# Substitutions at a nanobody's interface with a bacterial beta-barrel

The surface covered by this nanobody was a largely acidic patch of strands and loops, interrupted by a few lysines and nonpolar side chains. It belonged to an outer membrane protein beta-barrel domain-containing protein from Campylobacterota.

Target sequence: MVKKLGMVLLCTALGSSVYARDISESQKFIGVEVSITEVQGNQPSDTSHDQSYGLRVGAQNEKWRTMFTLNYFDSGEHNVEKLFLSVDYFFLKSDMMDNYALQPYLGVNVGYMNFESTGGIDASGFLYGAQAGVVIDVTDEVGFDVGYRYSLSSADELDHTGDVVFGINYQY

Starting nanobody: QVQLVESGGALVQPGGSLRLSCAASGFTVRFYWMRWYRQAPGKEREWVAGMASRGGVTSYEDSVKGRFTISRDDARNTVYLQMNSLKPEDTAVYYCNVDYGEEYWGQGTQVTVSS

A model of the two together, with the target as the first chain:
């Protein structure tokens, strides 16, 4: 907990400094994501997997990305709505064959989830965690995002969630 | 290995136009944020214009908006600054800049606007 809080404070401080320096150089984006989501309850046997879908909006510069994500998980009997705010740091950018570039990232997230069941069970809680991945810049406007998002839960019923994320972002 | 070479600086009359070039080697300009700075005598280096990676967003310092245009030629791996309606206040050494793990600068090119 303290390490994760310290990381968030550091990223916020670095993001604030970079934001103040580069405010006029930010690129806005909108995007969609599909994820393979693991939900782990408080007991080892309480694990479920299914697909999630999401919308994302945000802004980024050469080093930082701030992103707002609305994600929807539906397993037929259960619905989970998740709202994320995340900050990512890009590093080790690499050109490949003059056609595209790879931008690895590490980041942190905070969020809120709302869980509903056809059996009438409702729960909600905060999410907080980290993510890592790579953005693949293909055209001037379009990038693909492949990553893993891991979030701990404040709810008694949920230990963590993990998302293998596939996203497409359009920069304008 | 990364190298930036500016050229095109000259003496011009007020109201004139000039195009600066920044030839880059050791990296592909298309995928990096490219910027122009300038430094007038006795002043600190100040940001003038920037182009986001992949050319999506250009941005300009308020005093040059509408007069200066940043652009690039990916085939020549070169970034340009088209300067129109030049004023004596634009007199400075102009520098090209990229952050490629660390910041790299060119040697600068002198622009003088004088009657």

All structures and binding outcomes here were predicted by computer rather than measured. Numbering is sequential along each chain and follows no antibody scheme.

Initially, the binder's first recognition loop, CDR1, reached from target Lys93 and Asp95 to Glu25 and Glu62. CDR2 met target Gln27, Asp137 and Asp140, while CDR3 met target Lys63. Each variant was made from the running best and compared with it.

## 1. Position 52

Changing alanine 52 to tyrosine was predicted to be neutral and was not kept. The CDR2 alanine had rested against target Gln27, whereas the larger ring found no steady partner.

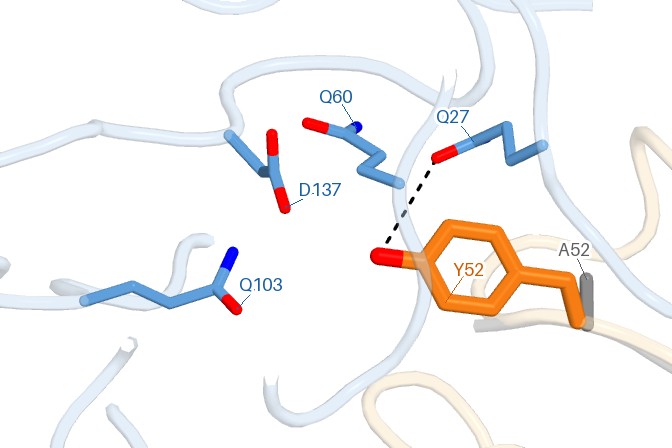
Alanine 52 (gray) to tyrosine (orange), with target Gln27, Gln60 and Asp137 in blue. Here and below, any dashes link polar atoms that lie close in one sampled model; the description keeps to bonds found in a majority of the models.

## 2. Positions 33, 35 and 59

Computed binding went down with tryptophan 33 to histidine, arginine 35 to histidine and serine 59 to threonine. The tryptophan had covered target Glu25 and Glu62, and the arginine had formed salt bridges with both. Smaller, mostly uncharged histidines may have replaced them poorly, but the variant could not be placed reliably.

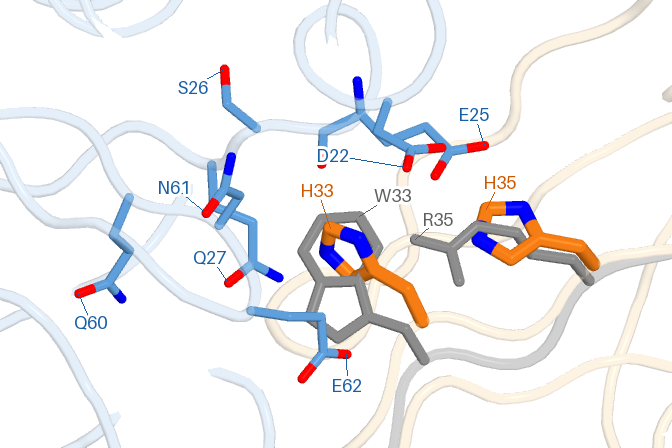
Tryptophan 33 and arginine 35 to histidine, with target Glu25 and Glu62.

## 3. Positions 31, 32 and 56

Phenylalanine 31 to lysine, tyrosine 32 to asparagine and glycine 56 to aspartate were together expected to reduce affinity. The CDR1 rings had lain along the target between Lys93 and Ala101. Losing that packing plausibly mattered, although the new arrangement was uncertain.

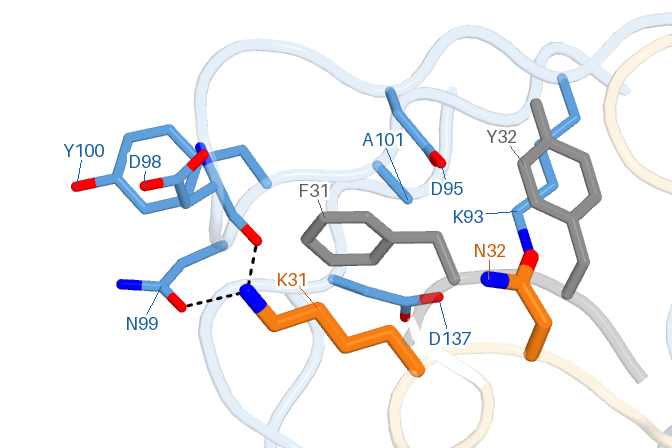
Phenylalanine 31 to lysine and tyrosine 32 to asparagine, with target Lys93, Asp95 and Ala101.

## 4. Position 50

Changing glycine 50 to leucine was predicted to be beneficial, giving a new running best. Glycine, in CDR2, had only grazed target Glu25, while leucine packed against it. The added contact apparently outweighed a lost salt bridge between binder Glu103 and target Arg21.

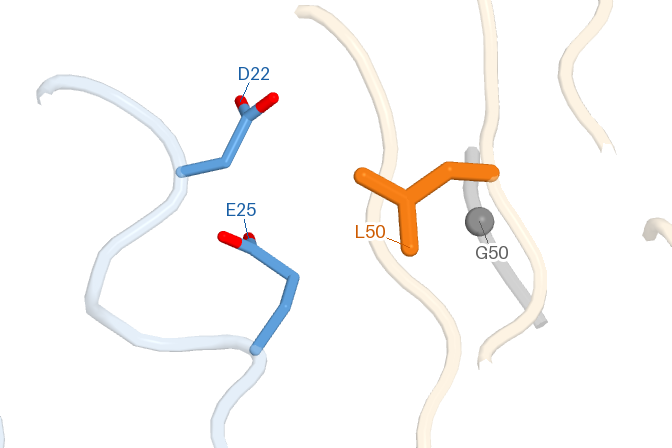
Glycine 50 to leucine, with target Asp22 and Glu25.

## 5. Positions 32, 56 and 57

With tyrosine 32 to phenylalanine, glycine 56 to tyrosine and valine 57 to alanine, computed binding went up, and all were kept. Binder Phe32 gave up hydrogen bonds but lay along target Lys93, Ser94 and Asp95. Where glycine had lacked a partner, Tyr56 hydrogen-bonded to the target's Glu25 backbone and covered Ser26 and Gln27. The alanine still touched target Glu25. The binder also shifted, and no substitution could be credited alone.

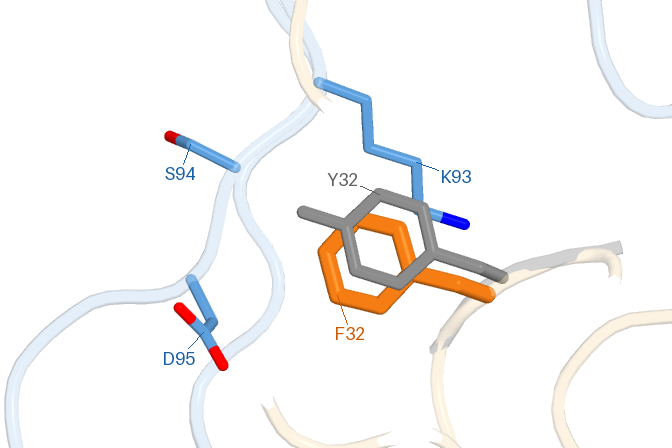
Tyrosine 32 to phenylalanine, with target Lys93, Ser94 and Asp95.

## 6. Positions 28, 31 and 33

A variant combining threonine 28 to valine, phenylalanine 31 to proline and tryptophan 33 to phenylalanine was predicted to bind more weakly. Valine lost a side-chain hydrogen bond to target Asp95. Packing shrank to target Ala101 for proline and Glu62 for phenylalanine, suggesting that CDR1 covered too little surface.

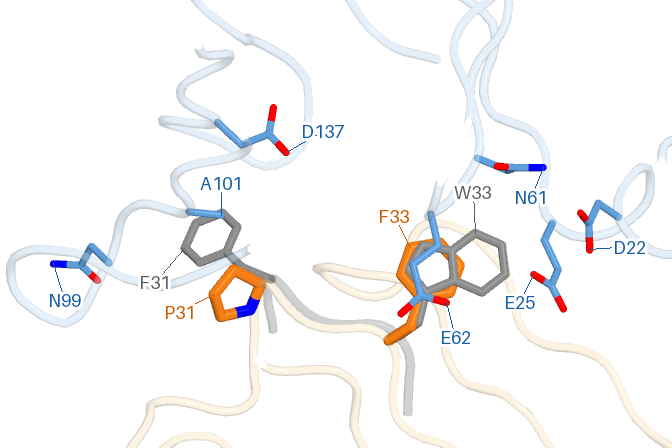
Phenylalanine 31 to proline and tryptophan 33 to phenylalanine, with target Glu62 and Ala101.

## 7. Positions 31, 35 and 59

Phenylalanine 31 to tryptophan, arginine 35 to tyrosine and serine 59 to histidine were expected to enhance affinity and were carried forward. The broader tryptophan additionally reached target Tyr100 and Thr139. Binder Tyr35 replaced salt bridges with packing against target Arg21 and Glu62 and a hydrogen bond to the latter. Histidine preserved serine's contacts with target Glu25. Greater aromatic coverage may explain the joint gain.

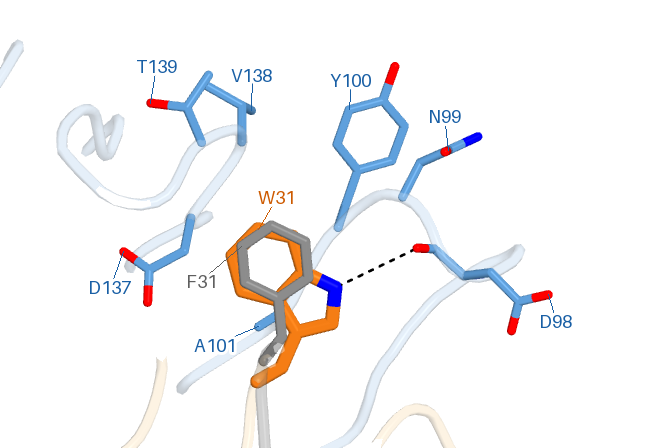
Phenylalanine 31 to tryptophan, with target Tyr100, Asp137 and Thr139.

## 8. Position 54

Changing arginine 54 to tyrosine sent computed binding sharply down. The CDR2 arginine had formed a salt bridge with target Asp137 and contacted Asp140. Tyrosine engaged only target Gln27, and binder Tyr56 lost its packing there, suggesting that the rings competed in this setting.

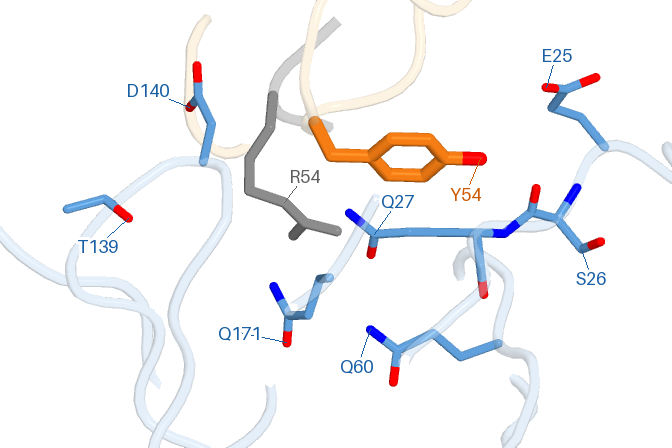
Arginine 54 to tyrosine, with target Gln27 and Asp140.

## 9. Positions 32, 56 and 99

Phenylalanine 32 to arginine, tyrosine 56 to glycine and aspartate 99 to leucine were predicted to be strongly deleterious. Arginine gained a salt bridge to target Asp95, but leucine lost one to Lys63, glycine abandoned Ser26 and Gln27, and the binder moved. The new charge pair apparently could not compensate.

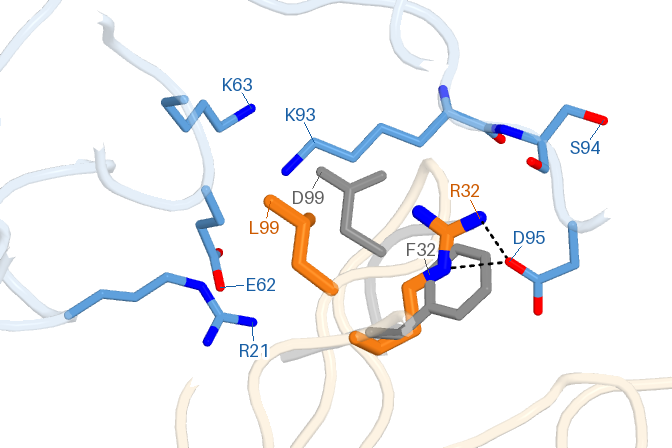
Phenylalanine 32 to arginine and aspartate 99 to leucine, with target Lys63 and Asp95.

## 10. Positions 31, 54 and 59

With tryptophan 31 to histidine, arginine 54 to tyrosine and histidine 59 to serine, the nanobody was predicted to bind more tightly and became the running best. Binder His31 hydrogen-bonded to target Asp95, and serine stayed against Glu25. This time, binder Tyr54 hydrogen-bonded to target Asp137 and packed against it and Asp140. Removing the bulky tryptophan, which had also touched Asp137, may have made room for a substitution that had fared badly alone.

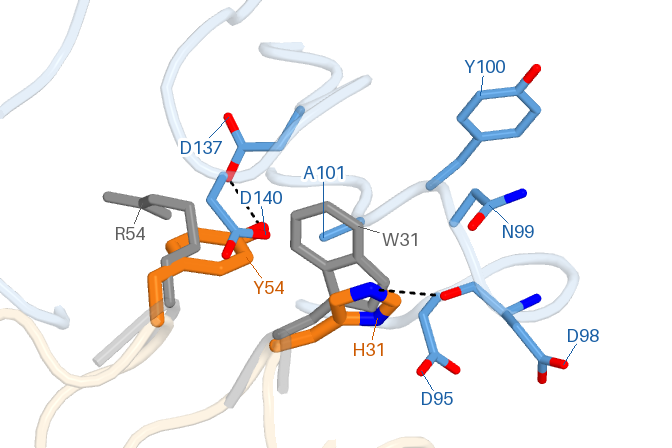
Tryptophan 31 to histidine and arginine 54 to tyrosine, with target Asp95, Asp137 and Asp140.

## 11. Positions 30, 59 and 100

Arginine 30 to glutamine, serine 59 to threonine and tyrosine 100 to proline were expected to reduce affinity greatly. They removed the charge paired with target Asp140 and the CDR3 ring contacting target Ser94 and Asp95. Proline may also have distorted the loop, but no dependable complex emerged.

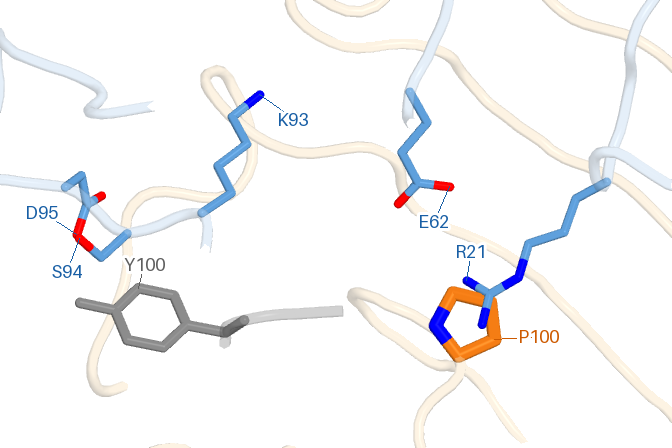
Binder tyrosine 100 to proline, overlaid on the earlier design's pose, with target Ser94 and Asp95.

## 12. Positions 33, 54 and 97

After tryptophan 33 to lysine, tyrosine 54 to leucine and asparagine 97 to aspartate, computed binding went down steeply. Lysine retained only target Glu62, leucine could not hydrogen-bond to Asp137, and aspartate found no partner. The binder shifted, and its Tyr35 lost target Glu62. Positive charge seemed a poor substitute for a broad ring, even beside acidic residues.

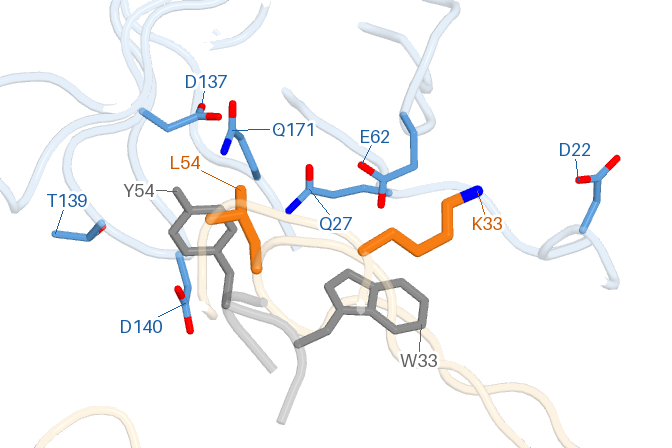
Tyrosine 54 to leucine and tryptophan 33 to lysine, with target Glu62 and Asp137.

## 13. Positions 50, 56 and 97

The variant with leucine 50 to proline, tyrosine 56 to leucine and asparagine 97 to threonine was predicted to bind far more weakly. Of these residues, only the tyrosine had steady contacts in the running best, along target Glu25, Ser26 and Gln27. Lost packing or backbone strain from proline could have contributed, but the modelled placement was unreliable.

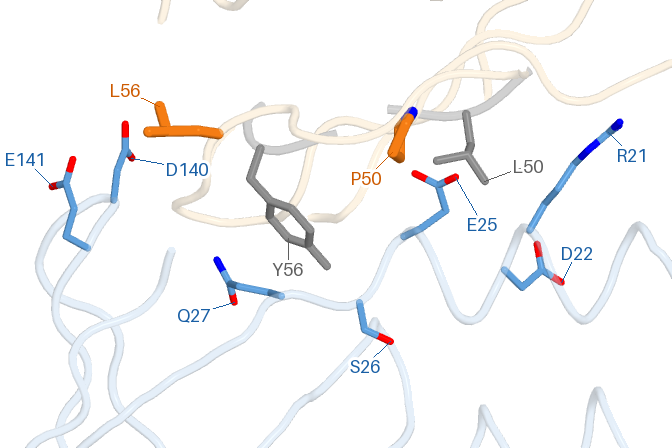
Tyrosine 56 to leucine and leucine 50 to proline, with target Glu25, Ser26 and Gln27.

## 14. Positions 31, 32 and 35

Histidine 31 to asparagine, phenylalanine 32 to arginine and tyrosine 35 to arginine were predicted to be highly deleterious. These substitutions removed rings that had contacted target Asp95, Lys93 and Glu62. Without a trustworthy structure, the replacements' contacts remained unknown.

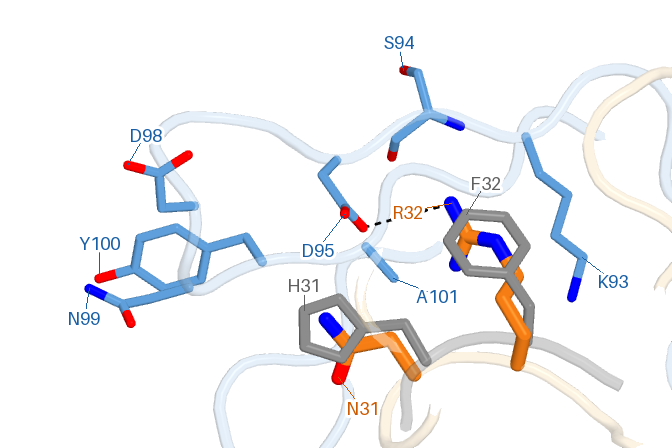
Histidine 31 to asparagine and phenylalanine 32 to arginine, with target Lys93 and Asp95.

## 15. Positions 32, 35 and 100

Phenylalanine 32 to leucine, tyrosine 35 to phenylalanine and tyrosine 100 to tryptophan drove computed binding far down. Leucine reached only target Lys93, phenylalanine lacked the hydroxyl that had bonded to Glu62, and tryptophan exchanged hydrogen bonds with Asp95 for one with the Lys93 backbone. Losses from these seemingly conservative changes may have accumulated.

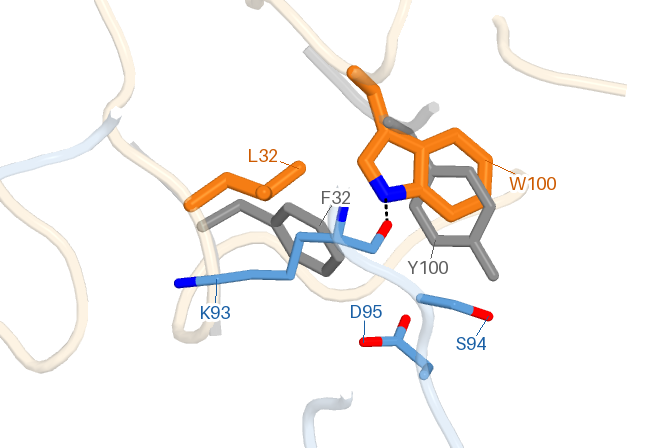
Binder tyrosine 100 to tryptophan and phenylalanine 32 to leucine, with target Lys93, Ser94 and Asp95.

## 16. Positions 28, 35 and 53

Threonine 28 to arginine, tyrosine 35 to tryptophan and serine 53 to aspartate left computed binding about level and were not retained. Tryptophan preserved the hydrogen bond to target Glu62, and arginine touched Asp98. The new aspartate paired with target Lys93 but approached Asp137, so attraction and repulsion may have cancelled.

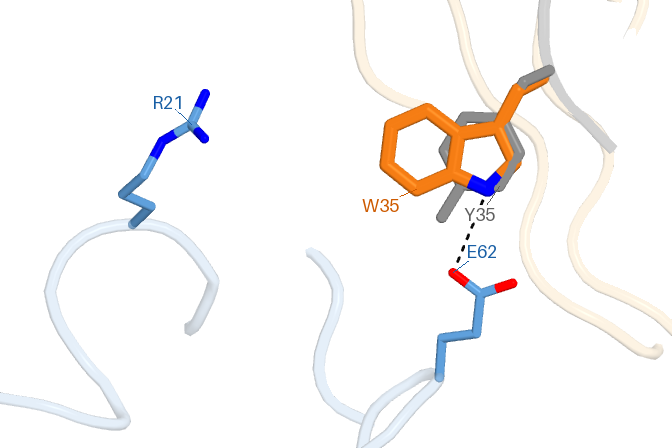
Tyrosine 35 to tryptophan, with target Arg21 and Glu62.

## 17. Position 32

Phenylalanine 32 to arginine, alone, was expected to reduce affinity severely. Arginine formed a salt bridge with target Asp95, but hydrogen bonds disappeared from binder His31 to target Lys93 and from binder Tyr100 to target Asp95. The ring probably helped hold its neighbours in place.

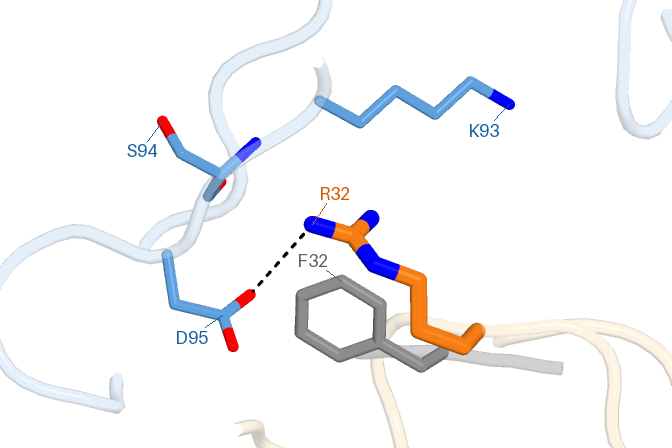
Phenylalanine 32 to arginine, with target Lys93, Ser94 and Asp95.

## 18. Positions 27, 35 and 100

Phenylalanine 27 to tryptophan, tyrosine 35 to arginine and tyrosine 100 to tryptophan were predicted to be neutral together, leaving the running best unchanged. Both tryptophans lay against target Asp95, while arginine formed a salt bridge with Glu62, perhaps standing in for tyrosine's hydrogen bond.

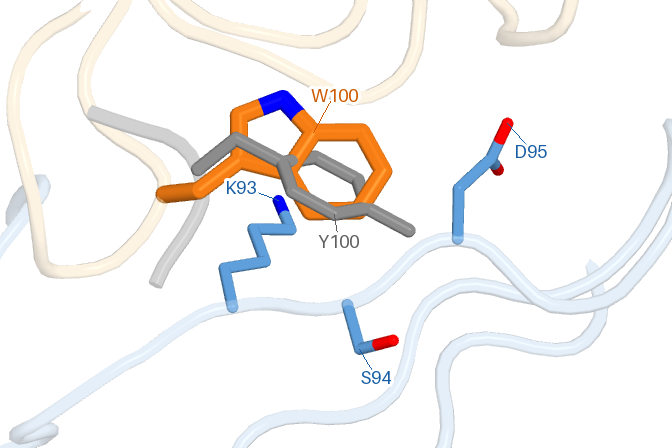
Binder tyrosine 100 to tryptophan, with target Lys93, Ser94 and Asp95.

## What this target wants from a binder

Variant 10 was the best overall and was predicted to bind far more tightly than the start. It differed by His31, Phe32, Tyr35, Leu50, Tyr54, Tyr56 and Ala57.

Final nanobody: QVQLVESGGALVQPGGSLRLSCAASGFTVRHFWMYWYRQAPGKEREWVALMASYGYATSYEDSVKGRFTISRDDARNTVYLQMNSLKPEDTAVYYCNVDYGEEYWGQGTQVTVSS

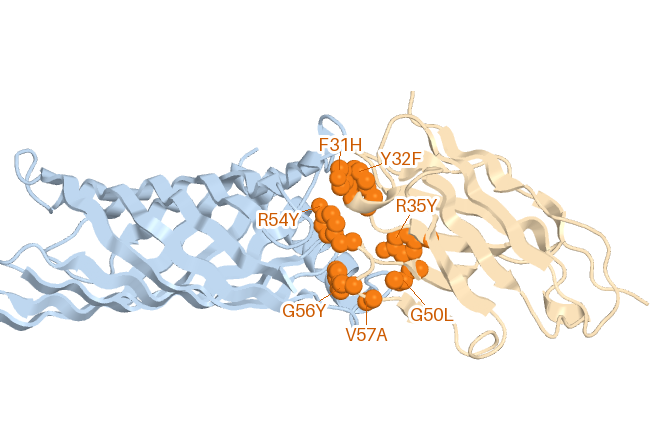
The final complex, with the target pale blue, the binder pale orange and changed side chains as orange spheres.

Despite the target's acidity, the predictions favored aromatic packing supported by hydrogen bonds. Binder His31, Phe32 and Tyr100 held the target stretch from Lys93 to Asp95, with the clearest evidence for a ring at position 32. Binder Trp33 and Tyr56 provided broad rings around target Glu25. Position 35 accommodated several hydrogen-bond donors facing target Glu62, while position 54 suited a donor reaching target Asp137, either arginine or tyrosine depending on its neighbours. Binder Arg30 and Asp99 retained salt bridges to target Asp140 and Lys63, though neither was tested alone.

The predictions disfavored arginine at binder position 32, as well as combinations that introduced proline or shrank the side chains at 32, 33 or 56. An added salt bridge did not ensure better computed binding when surrounding contacts were lost.